Nanobody variants against a sulfite reductase gamma subunit

The target was the dissimilatory-type sulfite reductase subunit gamma from Candidatus Aminicenantes bacterium ADurb.Bin147.

Target sequence: MPLKTYGNTTVDVDAEGYLTDFSQWTRTVAEAIAAEEGFAALGPAHWKVIEFMQKEYKENGQVPSIRRLNKSGVASTKELYELFPGGPAKKAARIAGLKKPEGCV

Starting nanobody: QVQLQESGGGLVQPGGSLRLSCIASGRNGRLISYGWFRQVPGKERTFVSGINDEGDDTYYVNSVKGRFTISRDRAKNTVYLQMNSLKPEDTAVYYCAAQHSVGSAGYWGQGTQVTVSS

Here is the predicted structure of the unmutated complex.
């Protein structure tokens, strides 16, 4: 799998740019992935979603769908598209260091 | 154009309490979201708690849930973090952050030191 370097951190990603293992995730890596996705920076609203997604993954082994995120109250579907334009589930999962969301099946 | 100023940090014994304040000022600052982050030297800044502009939607990371309370006084344009039952591992520089629209970059304060030591 290809290696990517973010500053002084080298990580192993799959062909679509998802971390192959969460132990590689740091907030610096998350900011670098966000920059690749075209975000200026991650603000409090972004970090709220990222933290929720990581907590859900740790507890349930599942990457939350847009539907799950909306029902949880962490962010509405509209807010998710505004926070992570052009593919909110995929981009948020990638930034959070999680696996590709199942909604792509 | 938005400026954030934190205050309320200090030295406190384990089990003690502190209340952090963050005053937002500046023009064109319709802020939609606020958060507290903390940073231990040599470590990354980490998210602690968030609140929306209305003050009715709060979020806490598990390590502070039940001990910390985020709140907002819209009249004073201030966000608070009430920190109770403080532990040595809460020692960090605490930063206030805000975001004025979903697609915009965030704003950060300069930080306030919290030290929990016996």
């Amino acid at each position: 799998m290809p290696l990517k370097t973010y500053g002084n951190t080298t990580v192993d990603v799959d062909a679509e740019g998802y971390l192959t293992d969460f132990s590689q995730w740091t907030r610096t890596v998350a900011e670098a992935i966000a920059a690749e996705e075209g975000f200026a920076a991650l603000g409090p609203a972004h970090w709220k979603v990222i933290e929720f997604m990581q907590k859900e993954y740790k507890e349930n082994g599942q990457v939350p769908s847009i539907r799950r995120l909306n029902k949880s109250g962490v962010a509405s579907t509209k807010e998710l598209y505004e926070l992570f334009p052009g593919g909110p589930a995929k981009k948020a999962a990638r930034i959070a260091g999680l696996k590709k969301p199942e909604g792509c099946v | 154009q938005v400026q954030l100023q934190e205050s309320g940090g200090g030295l406190v014994q384990p089990g003690g309490s502190l209340r952090l304040s963050c005053i937002a000022s500046g023009r064109n600052g319709r802020l939609i979201s606020y958060g507290w982050f903390r940073q231990v030297p040599g470590k990354e800044r980490t998210f602690v708690s968030g609140i929306n502009d209305e003050g009715d939607d709060t979020y806490y990371v598990n390590s502070v849930k039940g001990r910390f309370t985020i709140s907002r006084d819209r009249a004073k344009n201030t966000v608070y973090l009430q920190m109770n039952s403080l532990k040595p591992e809460d020692t960090a520089v605490y930063y206030c952050a805000a975001q004025h629209s979903v697609g915009s970059a965030g704003y950060w304060g300069q930080g306030t030191q919290v030290t929990v030591s016996s």

The starting design, a 118-residue VHH, had no reliably modelled position on the target. All structures and binding outcomes here were computed, not measured. Residues are numbered sequentially along each chain, not by an antibody scheme. Each variant was built on and compared with the reference, the best design up to that point.

1. G106→L changed a binder glycine in CDR3, which had no assignable contacts in the unplaced starting design. For this variant, we'd expect stronger binding, and it became the reference. The nanobody now had a defined pose, with L106 against target A41. Leucine probably supplied a nonpolar anchor on this target loop.

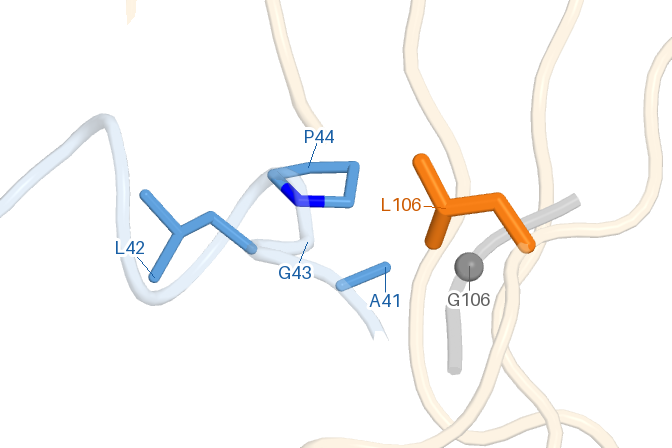
G106→L near target A41, L42, G43 and P44, with the old side chain gray, the new one orange and target residues blue. Each close-up shows one of several predicted models, with close polar atoms joined by dashes; the text counts only contacts that most of the models share.

2. G35→W/G50→H/S104→T changed the binder glycines in CDR1 and CDR2 that grazed target P44, and a CDR3 serine that brushed target A40 and A41. Predicted binding went down sharply, and the variant was set aside. No dependable pose remained. Large rings may have crowded P44, though no single change could be blamed.

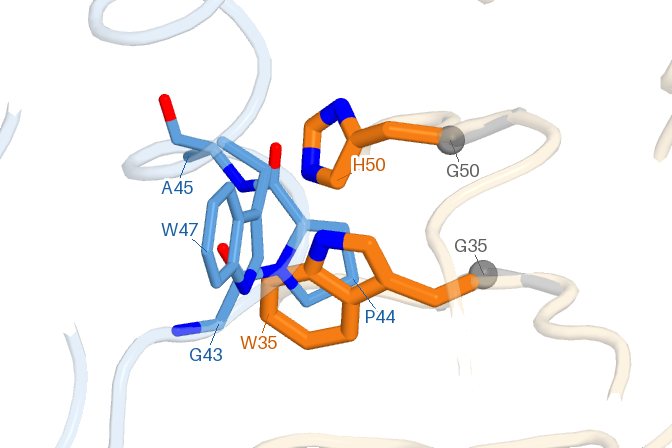
G35→W/G50→H overlaid on the reference pose, near target G43, P44, A45 and W47.

3. Y59→T/Q99→R/G103→F changed three binder residues. Y59 in CDR2 lay against target K48 and E51. In CDR3, Q99 skimmed target A41, G43 and H46, while G103 made backbone-to-backbone hydrogen bonds with target A40 and A41. Modelled binding afterward was far weaker, so the reference stood. The nanobody could no longer be placed with confidence. Lost tyrosine packing, a new charge or disturbed backbone pairing could each have contributed.

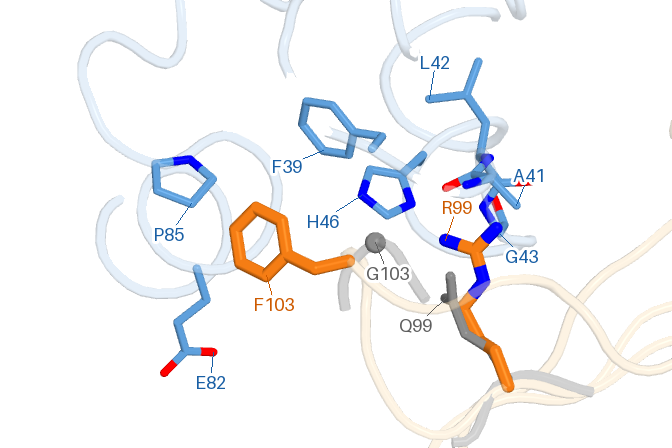
G103→F/Q99→R overlaid on the reference pose, near target F39, A41, L42, G43 and H46.

4. S101→T added a methyl group to a binder CDR3 residue with no lasting target contact. We'd expect this variant to bind more strongly, and it became the reference. T101 made no steady contact either, but binder framework residue F47 now met target K48, and binder Y59 reached target V74. The branched side chain may have shaped CDR3 and adjusted the fit indirectly.

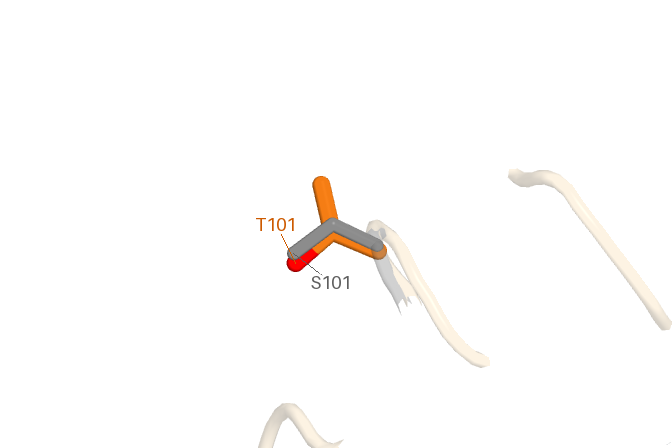
S101→T, with no target residue close enough to be drawn.

5. D57→Y replaced a binder CDR2 aspartate that formed a salt bridge with target K48 while sitting near the like-charged target E79. Predicted binding dropped steeply, and the change was discarded. The pose became uncertain. Losing the attraction to K48 apparently outweighed any relief from E79, although tyrosine's bulk could also have mattered.

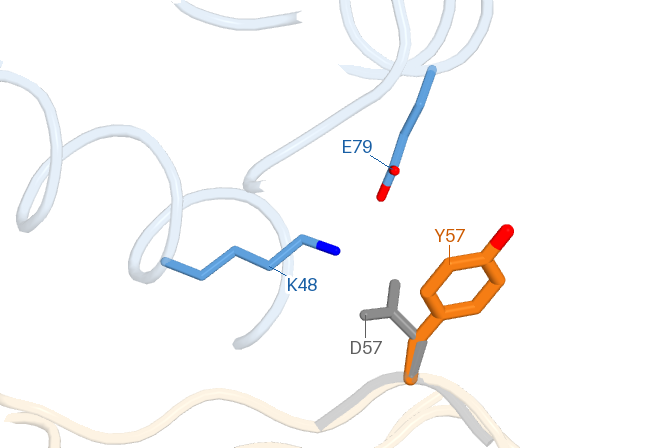
D57→Y overlaid on the reference pose, near target K48 and E79.

6. G35→V placed a small branched side chain where the binder's CDR1 glycine lightly touched target P44. Computed binding was much weaker, leaving the reference unchanged. No reliable pose emerged. This change stood alone, suggesting that even valine was too large, either for the space by P44 or for the nanobody's own fold.

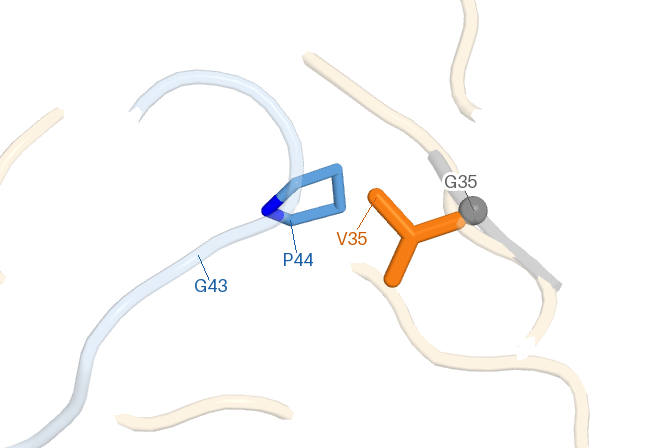
G35→V overlaid on the reference pose, near target G43 and P44.

7. D57→Q swapped the binder aspartate paired with target K48 for a longer, neutral amide. For this variant, we'd expect far weaker binding than the reference's, and it was not kept. Its placement was unresolved. Glutamine is polar and slimmer than tyrosine, which pointed toward the missing charge as the shared problem.

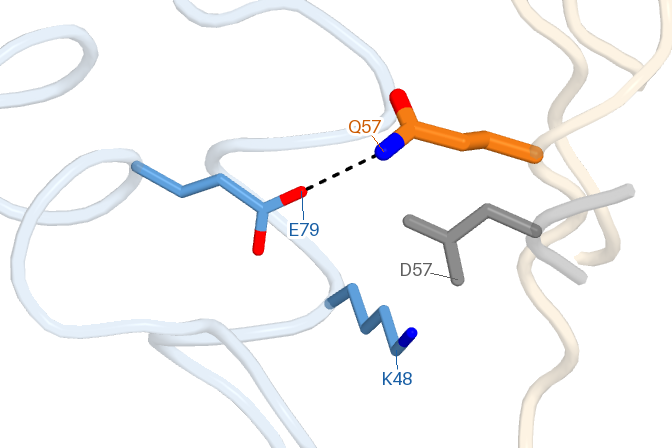
D57→Q near target K48 and E79.

8. Y59→N replaced the binder ring that rested on target K48, E51 and V74. Predicted binding fell a long way, and Y59 stayed. The model found no convincing pose. A short polar side chain probably could not cover valine and the hydrocarbon stems of lysine and glutamate as the ring had.

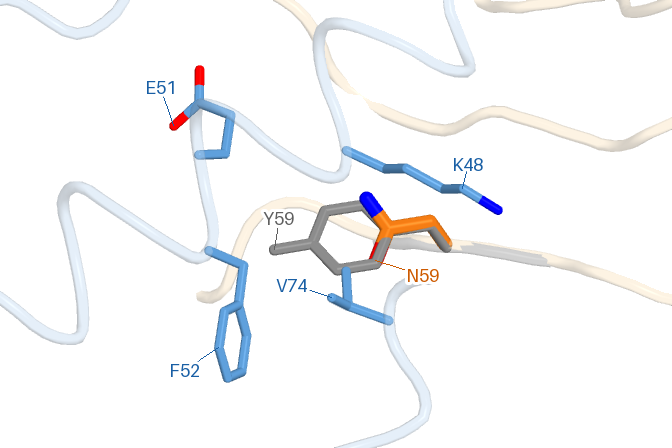
Y59→N overlaid on the reference pose, near target K48, E51, F52 and V74.

9. D57→P put proline at the binder position that bridged to target K48. Modelled binding was far weaker, and the reference was retained. The nanobody had no settled placement. Proline removed the charge and may also have strained the CDR2 backbone.

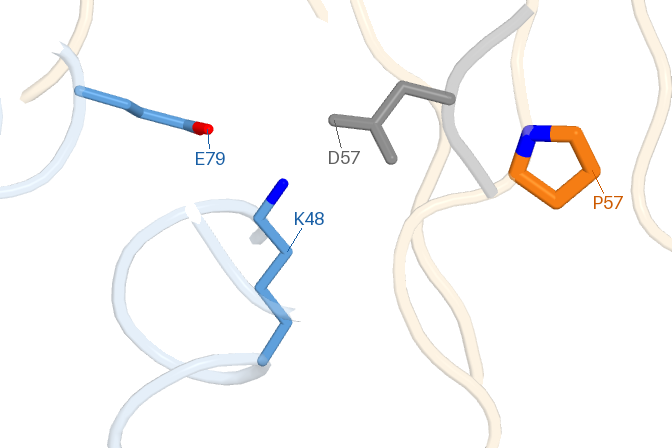
D57→P overlaid on the reference pose, near target K48 and E79.

10. D57→N exchanged the binder's salt-bridging aspartate, between target K48 and E79, for a neutral residue of nearly the same shape. We'd expect much weaker binding from this variant, so D57 stayed. The pose survived, and N57 hydrogen-bonded to K48. With size preserved, this was the clearest sign that the negative charge itself mattered, consistent with the tyrosine, glutamine and proline results.

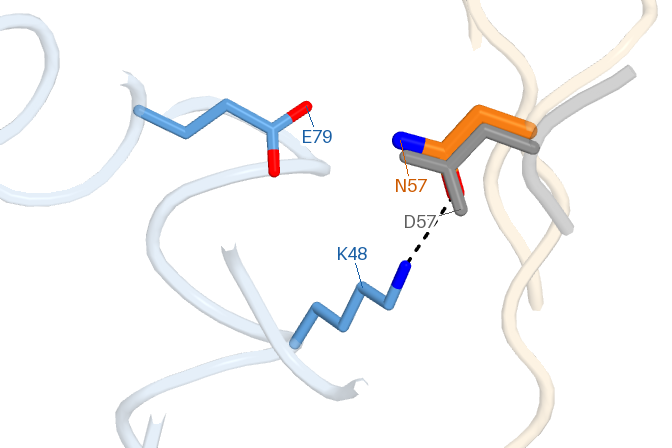
D57→N near target K48 and E79.

11. Q99→Y changed a binder CDR3 residue in glancing contact with target A41, L42, G43 and H46. Predicted binding went down markedly, and the change was dropped. Y99 pressed against target G43 and H46, and binder F37 gained contact with target P44. However, binder F47, Y59 and V102 lost their packing with target K48, V74 and L83, respectively. The ring seemed to improve its own patch by shifting the wider interface.

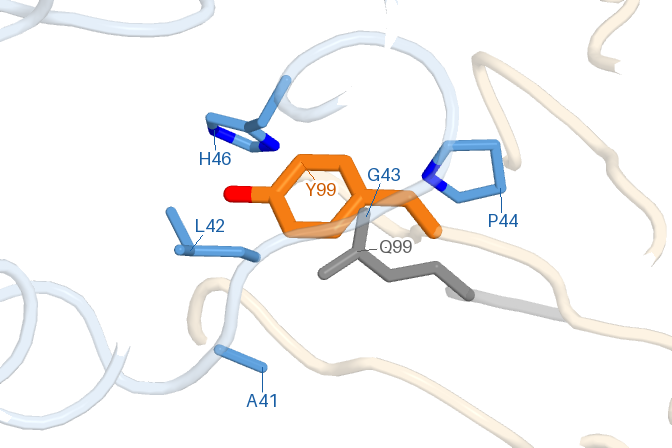
Q99→Y near target A41, L42, G43, P44 and H46.

12. S33→K lengthened and charged a binder CDR1 residue that sat against target P44. Computed binding was much weaker, so the reference held. No trustworthy pose remained. Lysine may have been too long for this spot, or repelled by nearby target K48.

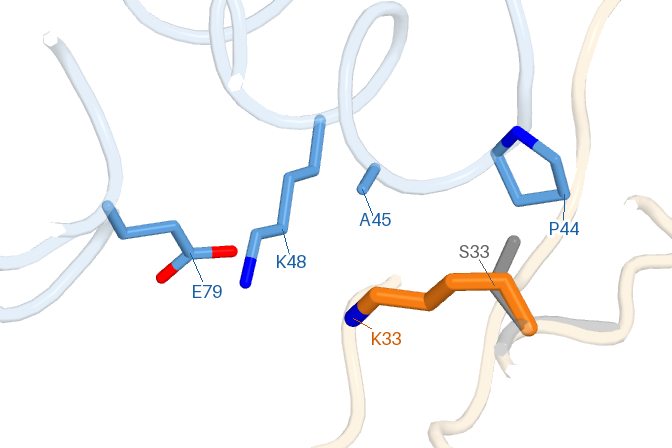
S33→K overlaid on the reference pose, near target P44, A45, K48 and E79.

13. Y34→F/V102→Y/S104→A changed binder Y34 in CDR1, which grazed target P44, and the CDR3 residues V102, which rested on target L83, and S104, which brushed target A40 and A41. For this variant, we'd expect stronger binding, and all three changes entered the reference. F34 and A104 kept the same light contacts, while Y102 spread across target A45, E82 and L83. Covering these helical residues was a plausible benefit, but the ring's contribution was not isolated.

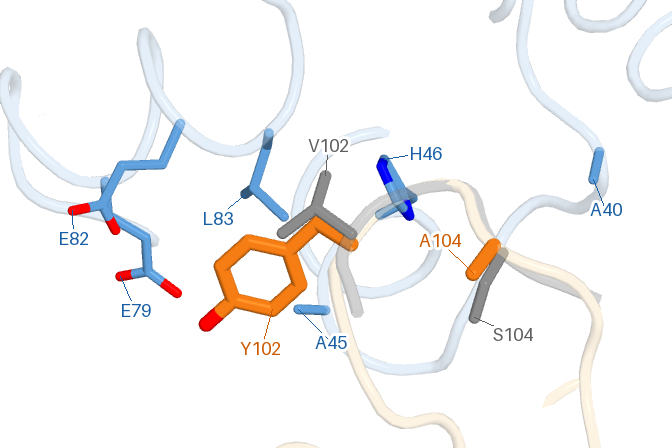
V102→Y/S104→A near target A40, A45, H46, E79, E82 and L83.

14. I32→Y changed a binder CDR1 residue that had no persistent target contact. Predicted binding dropped sharply, and I32 was kept. The pose was no longer well defined. Since isoleucine had no contact to lose, the contacts did not explain this result.

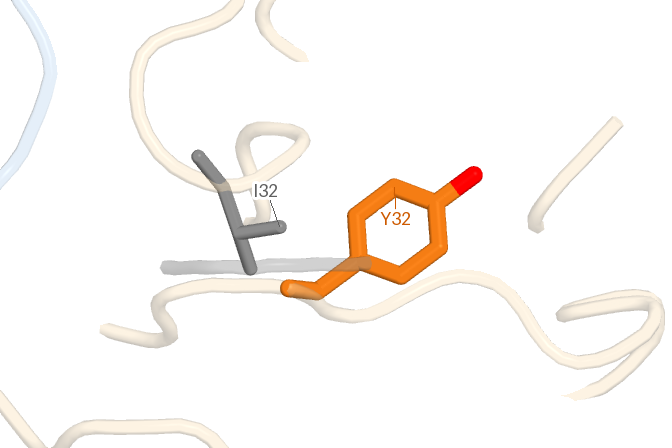
I32→Y, with no target residue close enough to be drawn.

15. I32→Y/F34→Y/Y102→V combined tyrosine at the binder's non-contacting position 32 with reversal of F34, beside target P44, and Y102, on target A45, E82 and L83. Modelled binding was about the same, so the reference was not replaced. Y32 took over the A45, E82 and L83 patch and hydrogen-bonded to E82, while V102 touched E82 and L83. Binder Y34 still grazed P44, S33 gained packing there, and Q99 gained a hydrogen bond to the target's A41 backbone. Either loop could apparently supply a ring to the patch, so Y32 and Y102 may have competed in variant 14.

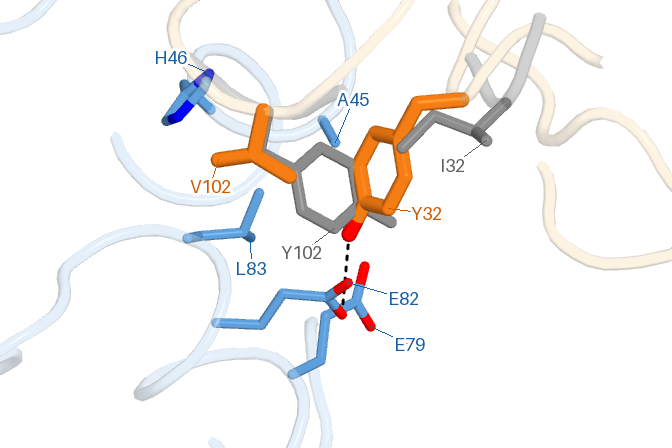
Y102→V/I32→Y near target A45, H46, E79, E82 and L83.

16. I32→Y/Y102→V/A104→S changed the binder's non-contacting I32, its Y102 on target A45, E82 and L83, and its A104 at the edge of target A40 and A41. We'd expect far weaker binding here, and the reference stood. Y32 made no steady contact, V102 lay against target H46 and L83, and S104 kept the light loop contacts. Neither position now placed a ring on the patch. Variant 15 differed only in having Y34 and A104, so one or both probably helped Y32 settle there.

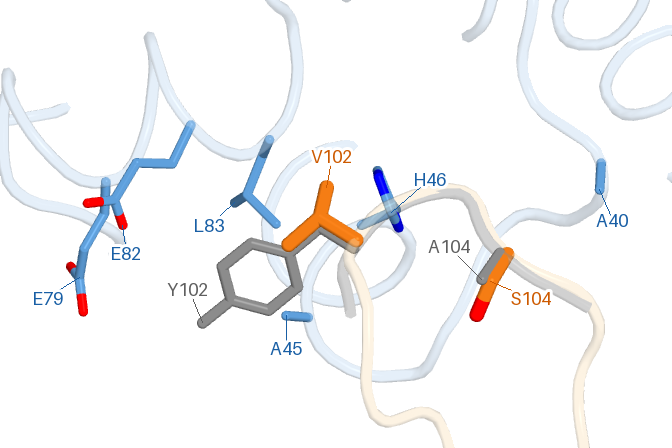
Y102→V/A104→S near target A40, A45, H46, E79, E82 and L83.

The best design overall was variant 13, carrying Y34→F/S101→T/V102→Y/S104→A/G106→L. It was predicted to bind far better than the start, with moderate confidence in the modelled interface.

Final nanobody: QVQLQESGGGLVQPGGSLRLSCIASGRNGRLISFGWFRQVPGKERTFVSGINDEGDDTYYVNSVKGRFTISRDRAKNTVYLQMNSLKPEDTAVYYCAAQHTYGAALYWGQGTQVTVSS

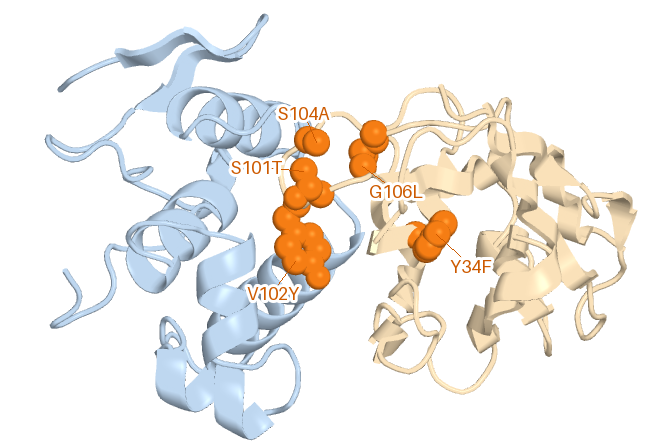
The whole final complex, with the target pale blue, the binder pale orange and side chains that differ from the start as orange spheres.

For this target, the predictions favored a negative charge at binder position 57 to meet target K48, with an aromatic ring beside it at 59. On the target's A40 to G43 loop, they favored a nonpolar side chain at binder 106, alongside backbone pairing from G103. The patch of target A45, E82 and L83 appeared to suit a single tyrosine, from binder 102 or, with suitable neighbors, 32. Threonine at binder 101 helped without steady contact.

The binder's framework also carried the modelled interface, although these positions were never varied. Its aromatic F37 and F47 covered target P44 and W47, with F47 also reaching K48. Binder E44 lay against target T26 and R27 and hydrogen-bonded to R27 and T28, while binder V61 and N62 met target E51 and K55.

The predictions argued against neutralizing binder D57, shortening Y59, adding bulk at 35 or 99, placing lysine at 33, or using tyrosines at both 32 and 102. Near target P44, they favored keeping binder positions 33 and 35 small.